Biochemist: The surface our nanobody covers is a largely helical, hydrophobic patch with polar edges, on an HTH luxR-type domain-containing protein from Sphingomonadaceae.

The target: MAASQVASLTPRQRDVLQGMLAGLLNKQIAFSLGISEKTVKMHRAQLMLSLQTGTTAATVRVAVEAAFAPLFTRDHK

The starting nanobody: EVQLVESGGGLVQPGGSLRLSCAASGRLTNIVIMGWYRQAPGKGRELVAGIVSPGGITGYADSVKGRFTISRDNAKNTLYLQMNSLRPEDTAVYYCAFADLGSGSLFTGEFDYWGQGTLVTVSS

Computed backbone of the complex, before any changes:
Amino acid sequence: MAASQVASLTPRQRDVLQGMLAGLLNKQIAFSLGISEKTVKMHRAQLMLSLQTGTTAATVRVAVEAAFAPLFTRDHK
Amino acid sequence: EVQLVESGGGLVQPGGSLRLSCAASGRLTNIVIMGWYRQAPGKGRELVAGIVSPGGITGYADSVKGRFTISRDNAKNTLYLQMNSLRPEDTAVYYCAFADLGSGSLFTGEFDYWGQGTLVTVSS
Repeated sequence: MAASQVASLTPRQRDVLQGMLAGLLNKQIAFSLGISEKTVKMHRAQLMLSLQTGTTAATVRVAVEAAFAPLFTRDHK
Repeated sequence: EVQLVESGGGLVQPGGSLRLSCAASGRLTNIVIMGWYRQAPGKGRELVAGIVSPGGITGYADSVKGRFTISRDNAKNTLYLQMNSLRPEDTAVYYCAFADLGSGSLFTGEFDYWGQGTLVTVSS
């Protein structure tokens, strides 16, 4: 499930994922987080492996599902 | 620091509409994550709708999808929630929340800045 996949990421990987969701460039993500652009690229690669996604679009879809998954099930189990 | 003030809540009959506003002031330059949350009596706070900037991607809880619309007026620094086809289960205190990229999370509901809340009551 998308929520559990995102929960398995490190806090910094989730921060980068939120930047991708916002449509920020790597430079903008780096500036906002106070880290290097090289470090952002590393986090992007690692989180995409963890989420088993091959594109930014697929990664963003997982992020949207994860952000809203606790509220979206019709059976609350 | 960022200050958020909600308005637009009230009493409305089922099927009615309300538009909530969240006026933001202060240092907004790094705010990228914005959301509307609600808390019904005896329940936890839940995410209703979110919007991220600058890309403008929005998301909605299934219970409100198709009925509620989140939007932002960048010129006025105001976040909106248009609520149509209201139901009694939408009764709650609605809160807006803003965060910087690294300090808040749509995934956890941890936000730096919260409004005071505006009550929405949907009752016949």

Structural biologist: All the structures and binding changes here come from computation, not measurement. Numbering runs sequentially along each chain, without an antibody scheme.

Biochemist: The first step pairs p.Pro54Ala in CDR2 with p.Leu106Val in CDR3. Pro54 rests on target Ala22 and Leu24; Leu106's backbone hydrogen-bonds to target Gln18.

Structural biologist: The pair is predicted to strengthen binding and becomes the running best. The nanobody shifts, and Ala54 meets target Leu21 through packing and a backbone-to-backbone hydrogen bond. Val106 keeps its bond and now lies against Gln18. Unlike proline, alanine has a backbone NH to donate, which may help, though neither swap is isolated.

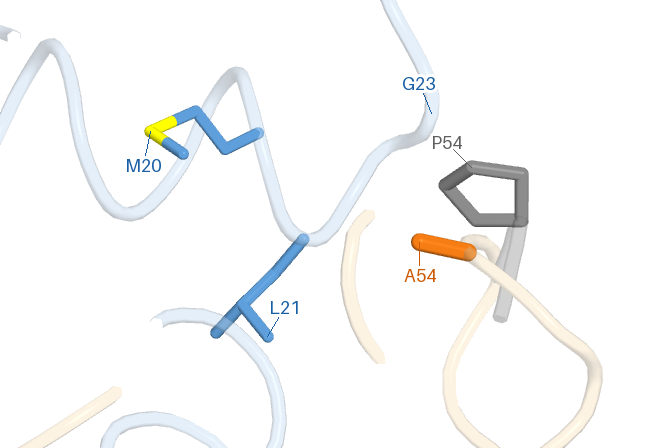
The p.Pro54Ala swap near target Met20, Leu21 and Gly23, with the old side chain gray, the new orange and the target blue. The close-ups each come from a single predicted structure, whose polar contacts are dashed; only those that persist from model to model count as bonds in the text.

Biochemist: What about p.Ile33Arg, p.Gly59Ser and p.Thr108Val? CDR1's Ile33 sits on target Phe68, CDR2's Gly59 grazes Phe68 and Phe72, and CDR3's Thr108 has no steady contact.

Structural biologist: They are predicted to weaken binding greatly, leaving no reliable placement. Burying arginine's charge on a hydrophobic patch is one possible cause.

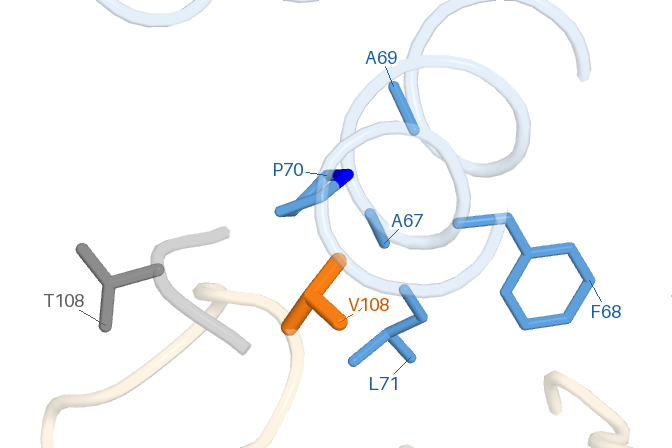
The p.Thr108Val swap, with target Ala67, Phe68 and Leu71.

Biochemist: Now p.Val32Phe with p.Ile51Tyr. Val32, in CDR1, leans on target Leu21, while Ile51, in CDR2, just reaches target Phe68.

Structural biologist: That variant is far less likely to bind, by the model, and its position is uncertain. Either ring might be too bulky.

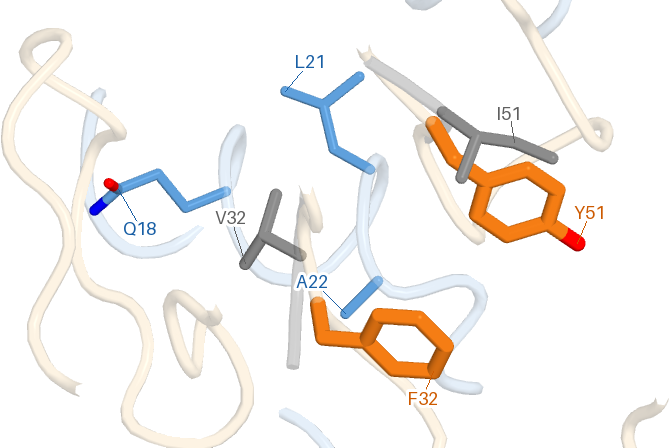
The p.Val32Phe and p.Ile51Tyr swaps, with target Gln18, Leu21 and Ala22.

Biochemist: And p.Val32Arg alone, at that same contact with target Leu21?

Structural biologist: It is predicted to impair binding. Arg32 lies against target Ala22, the nanobody moves, and its Ile33 leaves target Phe68. A compact hydrophobic residue probably fits better here.

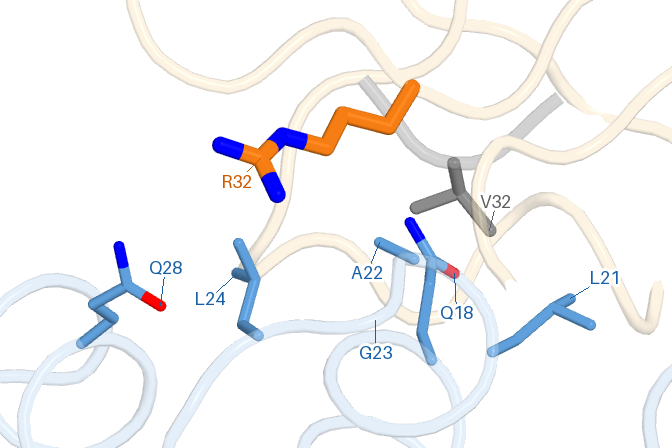
The p.Val32Arg swap, with target Gln18, Leu21 and Ala22.

Biochemist: CDR2's Gly50 skims target Phe68 and Phe72. What does p.Gly50Ser do?

Structural biologist: It is predicted to diminish binding sharply, and no trustworthy complex emerges. Perhaps even a small side chain lacks room.

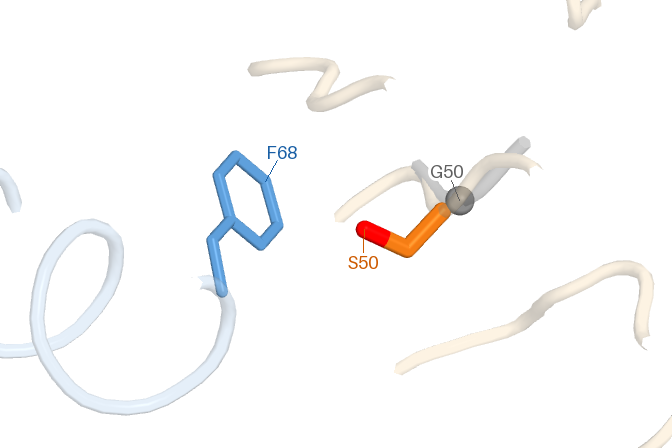
The p.Gly50Ser swap, with target Phe68.

Biochemist: In CDR3, take p.Asp100Glu, p.Ser103Met and p.Ser105Pro. Asp100 has no stable partner, Ser103's backbone hydrogen-bonds to target Asp15, and Ser105 brushes target Gln18.

Structural biologist: Together they are predicted to weaken binding. Glu100 and Met103 only graze Gln18, and Pro105 makes no lasting contact. The bond to Asp15 disappears, as does binder Val106's bond to Gln18, which may explain the loss.

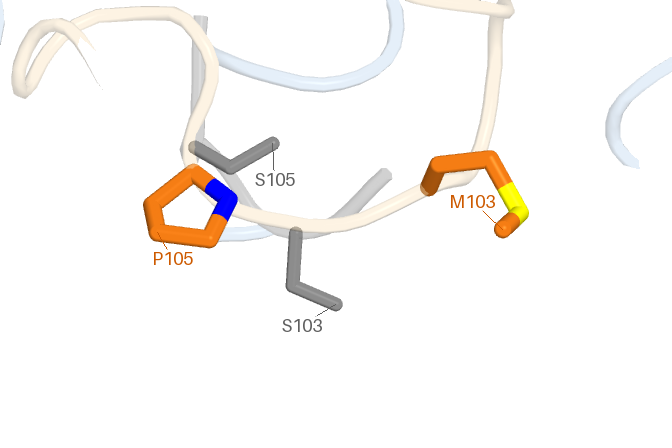
The p.Ser103Met and p.Ser105Pro swaps, with no target residue near enough to draw.

Biochemist: CDR2's Val52 nestles against target Leu21, Val64 and Phe68. How does p.Val52Ser fare?

Structural biologist: Binding is predicted to stay about level, so Val52 remains. Ser52 makes only glancing contacts, but new packing may compensate, including binder Ile33 on target Leu21 and binder Ile57 on target Arg61.

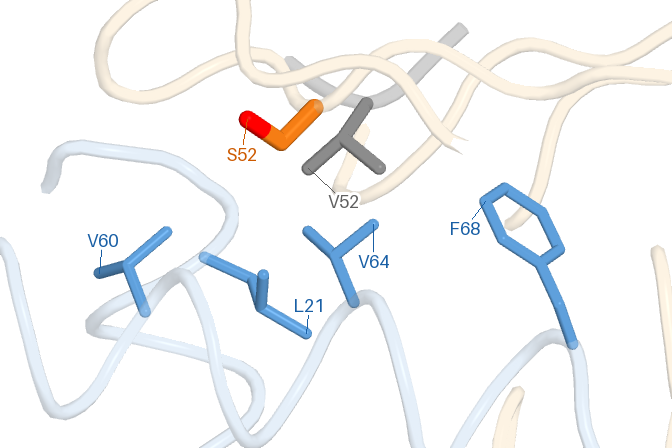
The p.Val52Ser swap, with target Leu21, Val60, Val64 and Phe68.

Biochemist: Consider p.Ile33Thr, p.Gly59Leu and p.Val106Leu. Ile33 rests on target Phe68, Gly59 skirts Phe68 and Phe72, and Val106 holds target Gln18.

Structural biologist: The trio is predicted to impair binding severely, without a dependable arrangement. Leu106 was accommodated in the starting nanobody, so I suspect polarity at 33 or bulk at 59 more.

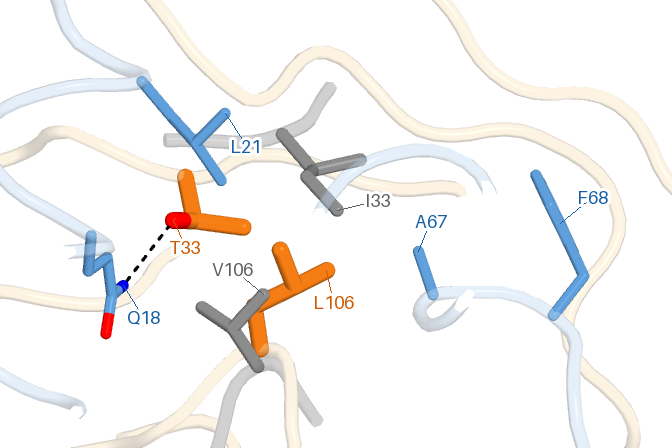
The p.Val106Leu and p.Ile33Thr swaps, with target Gln18, Leu21, Ala67 and Phe68.

Biochemist: What of p.Ala54Ile? Ala54 touches target Leu21 and bonds to its backbone.

Structural biologist: This swap is predicted to boost binding and joins the running best. Ile54 retains both interactions and also reaches target Gly23 and Val60, probably burying more nonpolar surface.

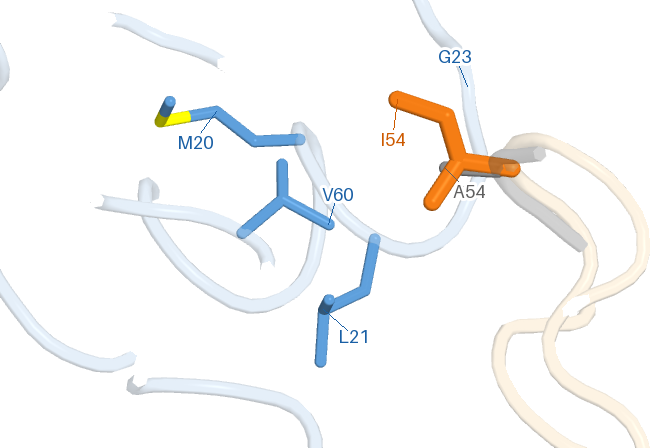
The p.Ala54Ile swap, with target Leu21, Gly23 and Val60.

Biochemist: Then p.Ile54Ser with p.Phe107His. Ile54 has those contacts, and CDR3's Phe107 sits among target Val6, Arg14, Leu17, Gln18, Leu21, Ala63, Ala66 and Ala67.

Structural biologist: By the model, this nanobody is much less likely to bind, and it cannot be placed confidently. Both swaps bring polar groups into mostly greasy surroundings, so either could be responsible.

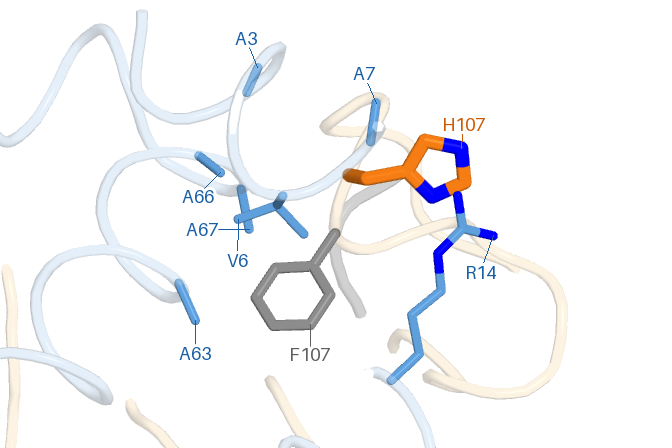
The p.Phe107His swap, with target Val6, Arg14, Ala63, Ala66 and Ala67.

Biochemist: How about p.Val52Ile, where valine meets target Leu21, Val64 and Phe68?

Structural biologist: It is predicted to weaken binding substantially. The nanobody shifts, Ile52 keeps only Leu21, and binder Val32 loses that same target residue. In this setting, the extra carbon may disturb the fit.

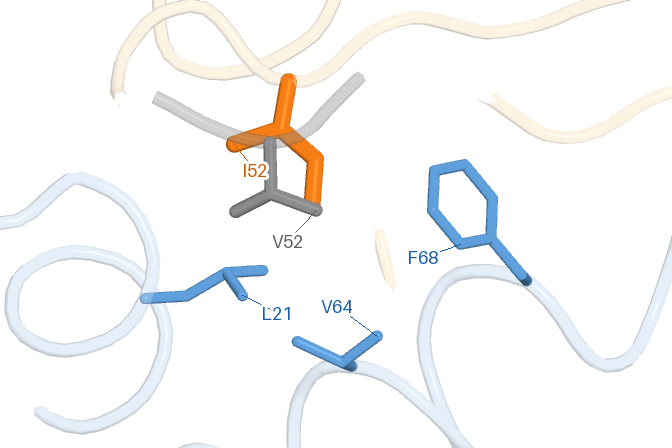
The p.Val52Ile swap, with target Leu21, Val64 and Phe68.

Biochemist: Suppose p.Val52Ile comes with p.Ile33Met and p.Ser105Asp. Val52 sits as before, Ile33 contacts target Phe68, and Ser105 grazes target Gln18.

Structural biologist: The combination is predicted to improve binding greatly, and all three enter the running best. Ile52 now covers Leu21, Val64 and Phe68, Met33 lies on Phe68, and binder Gly104's backbone bonds to Gln18. Flexible methionine may make room for isoleucine, and Asp105 may benefit from lightly touching positively charged target Arg14. Their contributions cannot be separated, but Ile52's effect evidently depends on context.

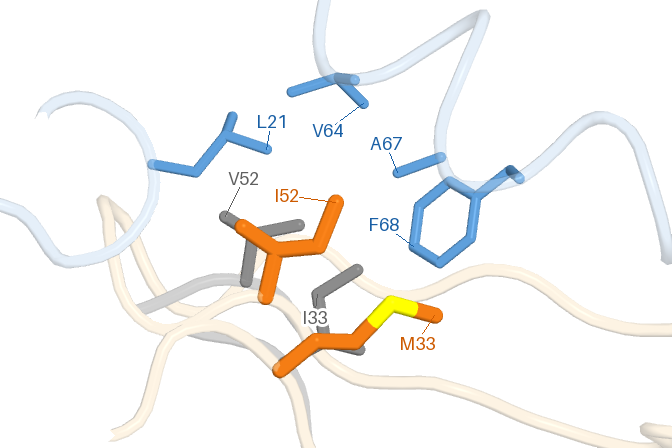
The p.Val52Ile and p.Ile33Met swaps, with target Leu21, Val64 and Phe68.

Biochemist: Thr108 has no consistent target partner. What happens with p.Thr108Arg?

Structural biologist: Predicted binding hardly changes, and threonine stays. Arg108 approaches the like charge of target Arg14, and binder Val106 loses contact with target Ala67. The contacts don't explain why this is tolerated.

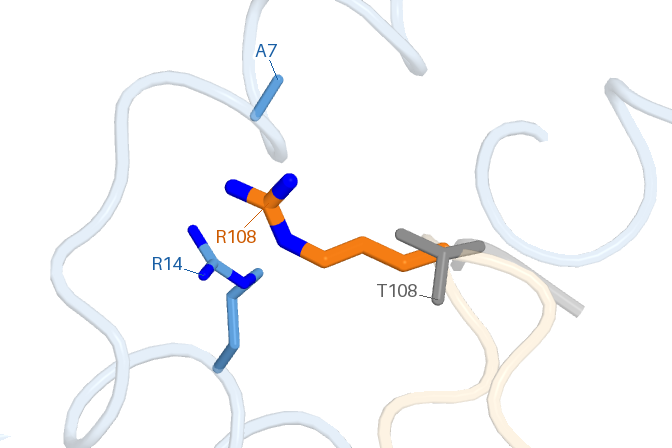
The p.Thr108Arg swap, with target Ala7 and Arg14.

Biochemist: Take p.Thr58Asn, p.Gly104Asn and p.Asp105His. CDR2's Thr58 brushes target Phe68, Gly104 bonds to target Gln18, and Asp105 skims Arg14 and Gln18.

Structural biologist: These are predicted to diminish binding drastically, with no credible binding geometry. Losing glycine's flexibility or aspartate's charge might unsettle CDR3.

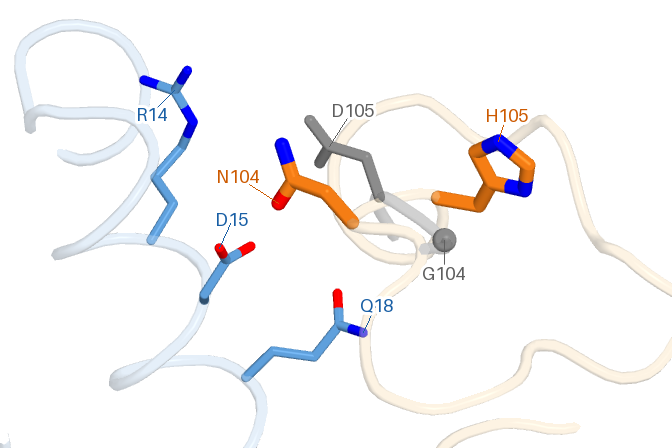
The p.Asp105His and p.Gly104Asn swaps, with target Arg14, Asp15 and Gln18.

Biochemist: And p.Val106Ile? Val106 lies against target Gln18 and Ala67, its backbone bonded to Gln18.

Structural biologist: It is about as likely to bind, by the model, so valine is kept. Ile106 preserves those contacts, as might be expected of a similar branched residue. Binder Gly104 loses its bond, while framework Leu47 picks up target Pro70.

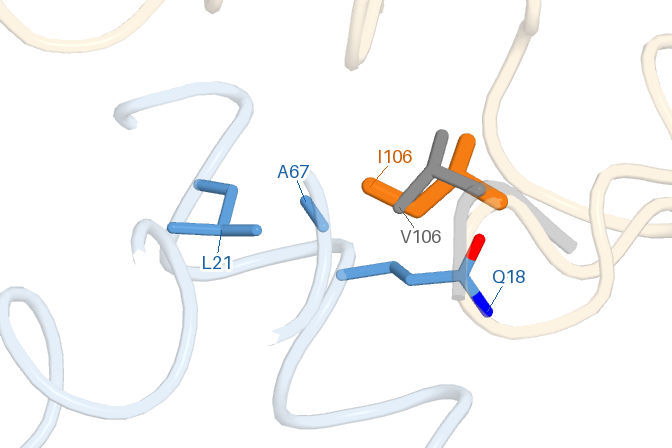
The p.Val106Ile swap, with target Gln18, Leu21 and Ala67.

Biochemist: What about p.Thr29Ser with p.Ile52Phe? CDR1's Thr29 just reaches target Leu24; Ile52 covers target Leu21, Val64 and Phe68.

Structural biologist: The pair is predicted to impair binding heavily. Ser29 still grazes Leu24, and Phe52 keeps isoleucine's partners while adding target Ala67. The ring may crowd the site, though the contacts alone don't account for the drop.

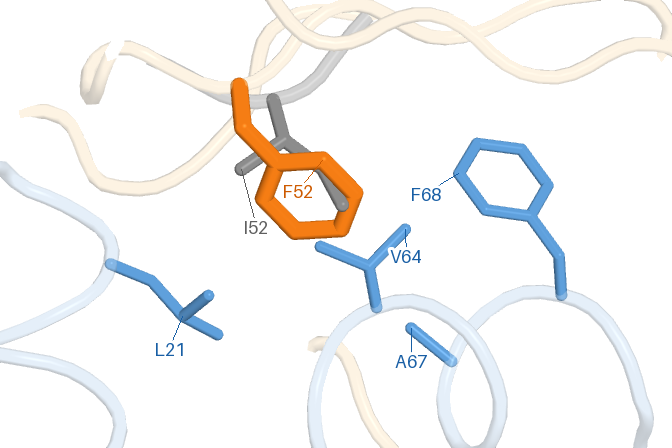
The p.Ile52Phe swap, with target Leu21, Val64, Ala67 and Phe68.

Biochemist: Which design is best overall?

Structural biologist: The one carrying p.Ile33Met, p.Val52Ile, p.Pro54Ile, p.Ser105Asp and p.Leu106Val. Its interface is confidently modelled, and it is far more likely to bind than the start, by the model.

Its sequence: EVQLVESGGGLVQPGGSLRLSCAASGRLTNIVMMGWYRQAPGKGRELVAGIISIGGITGYADSVKGRFTISRDNAKNTLYLQMNSLRPEDTAVYYCAFADLGSGDVFTGEFDYWGQGTLVTVSS

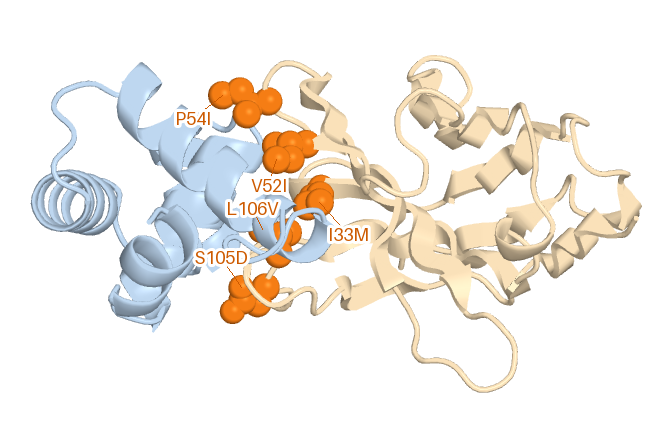
The whole final complex, with the target pale blue, the binder pale orange and side chains that differ from the start as orange spheres.

Biochemist: So what does this target want from a binder?

Structural biologist: The predictions favor hydrophobic side chains fitted around target Leu21, Val64 and Phe68: compact valine at binder position 32, isoleucine at 54 reaching toward target Val60, and isoleucine at 52 in company with Met33 and Asp105. In CDR3, they favor keeping Phe107 in its largely nonpolar pocket, Leu101 against target Gly19 and Leu33, and valine or isoleucine at 106, with backbone hydrogen bonds to target Gln18.

They argue against arginine at binder position 32, serine replacing Gly50, and Ile52 introduced alone. Less certainly, since these swaps come in groups, they discourage aromatics at 32, 51 or 52, polar residues at 33, 54 or 107, and replacing Gly59 or Gly104.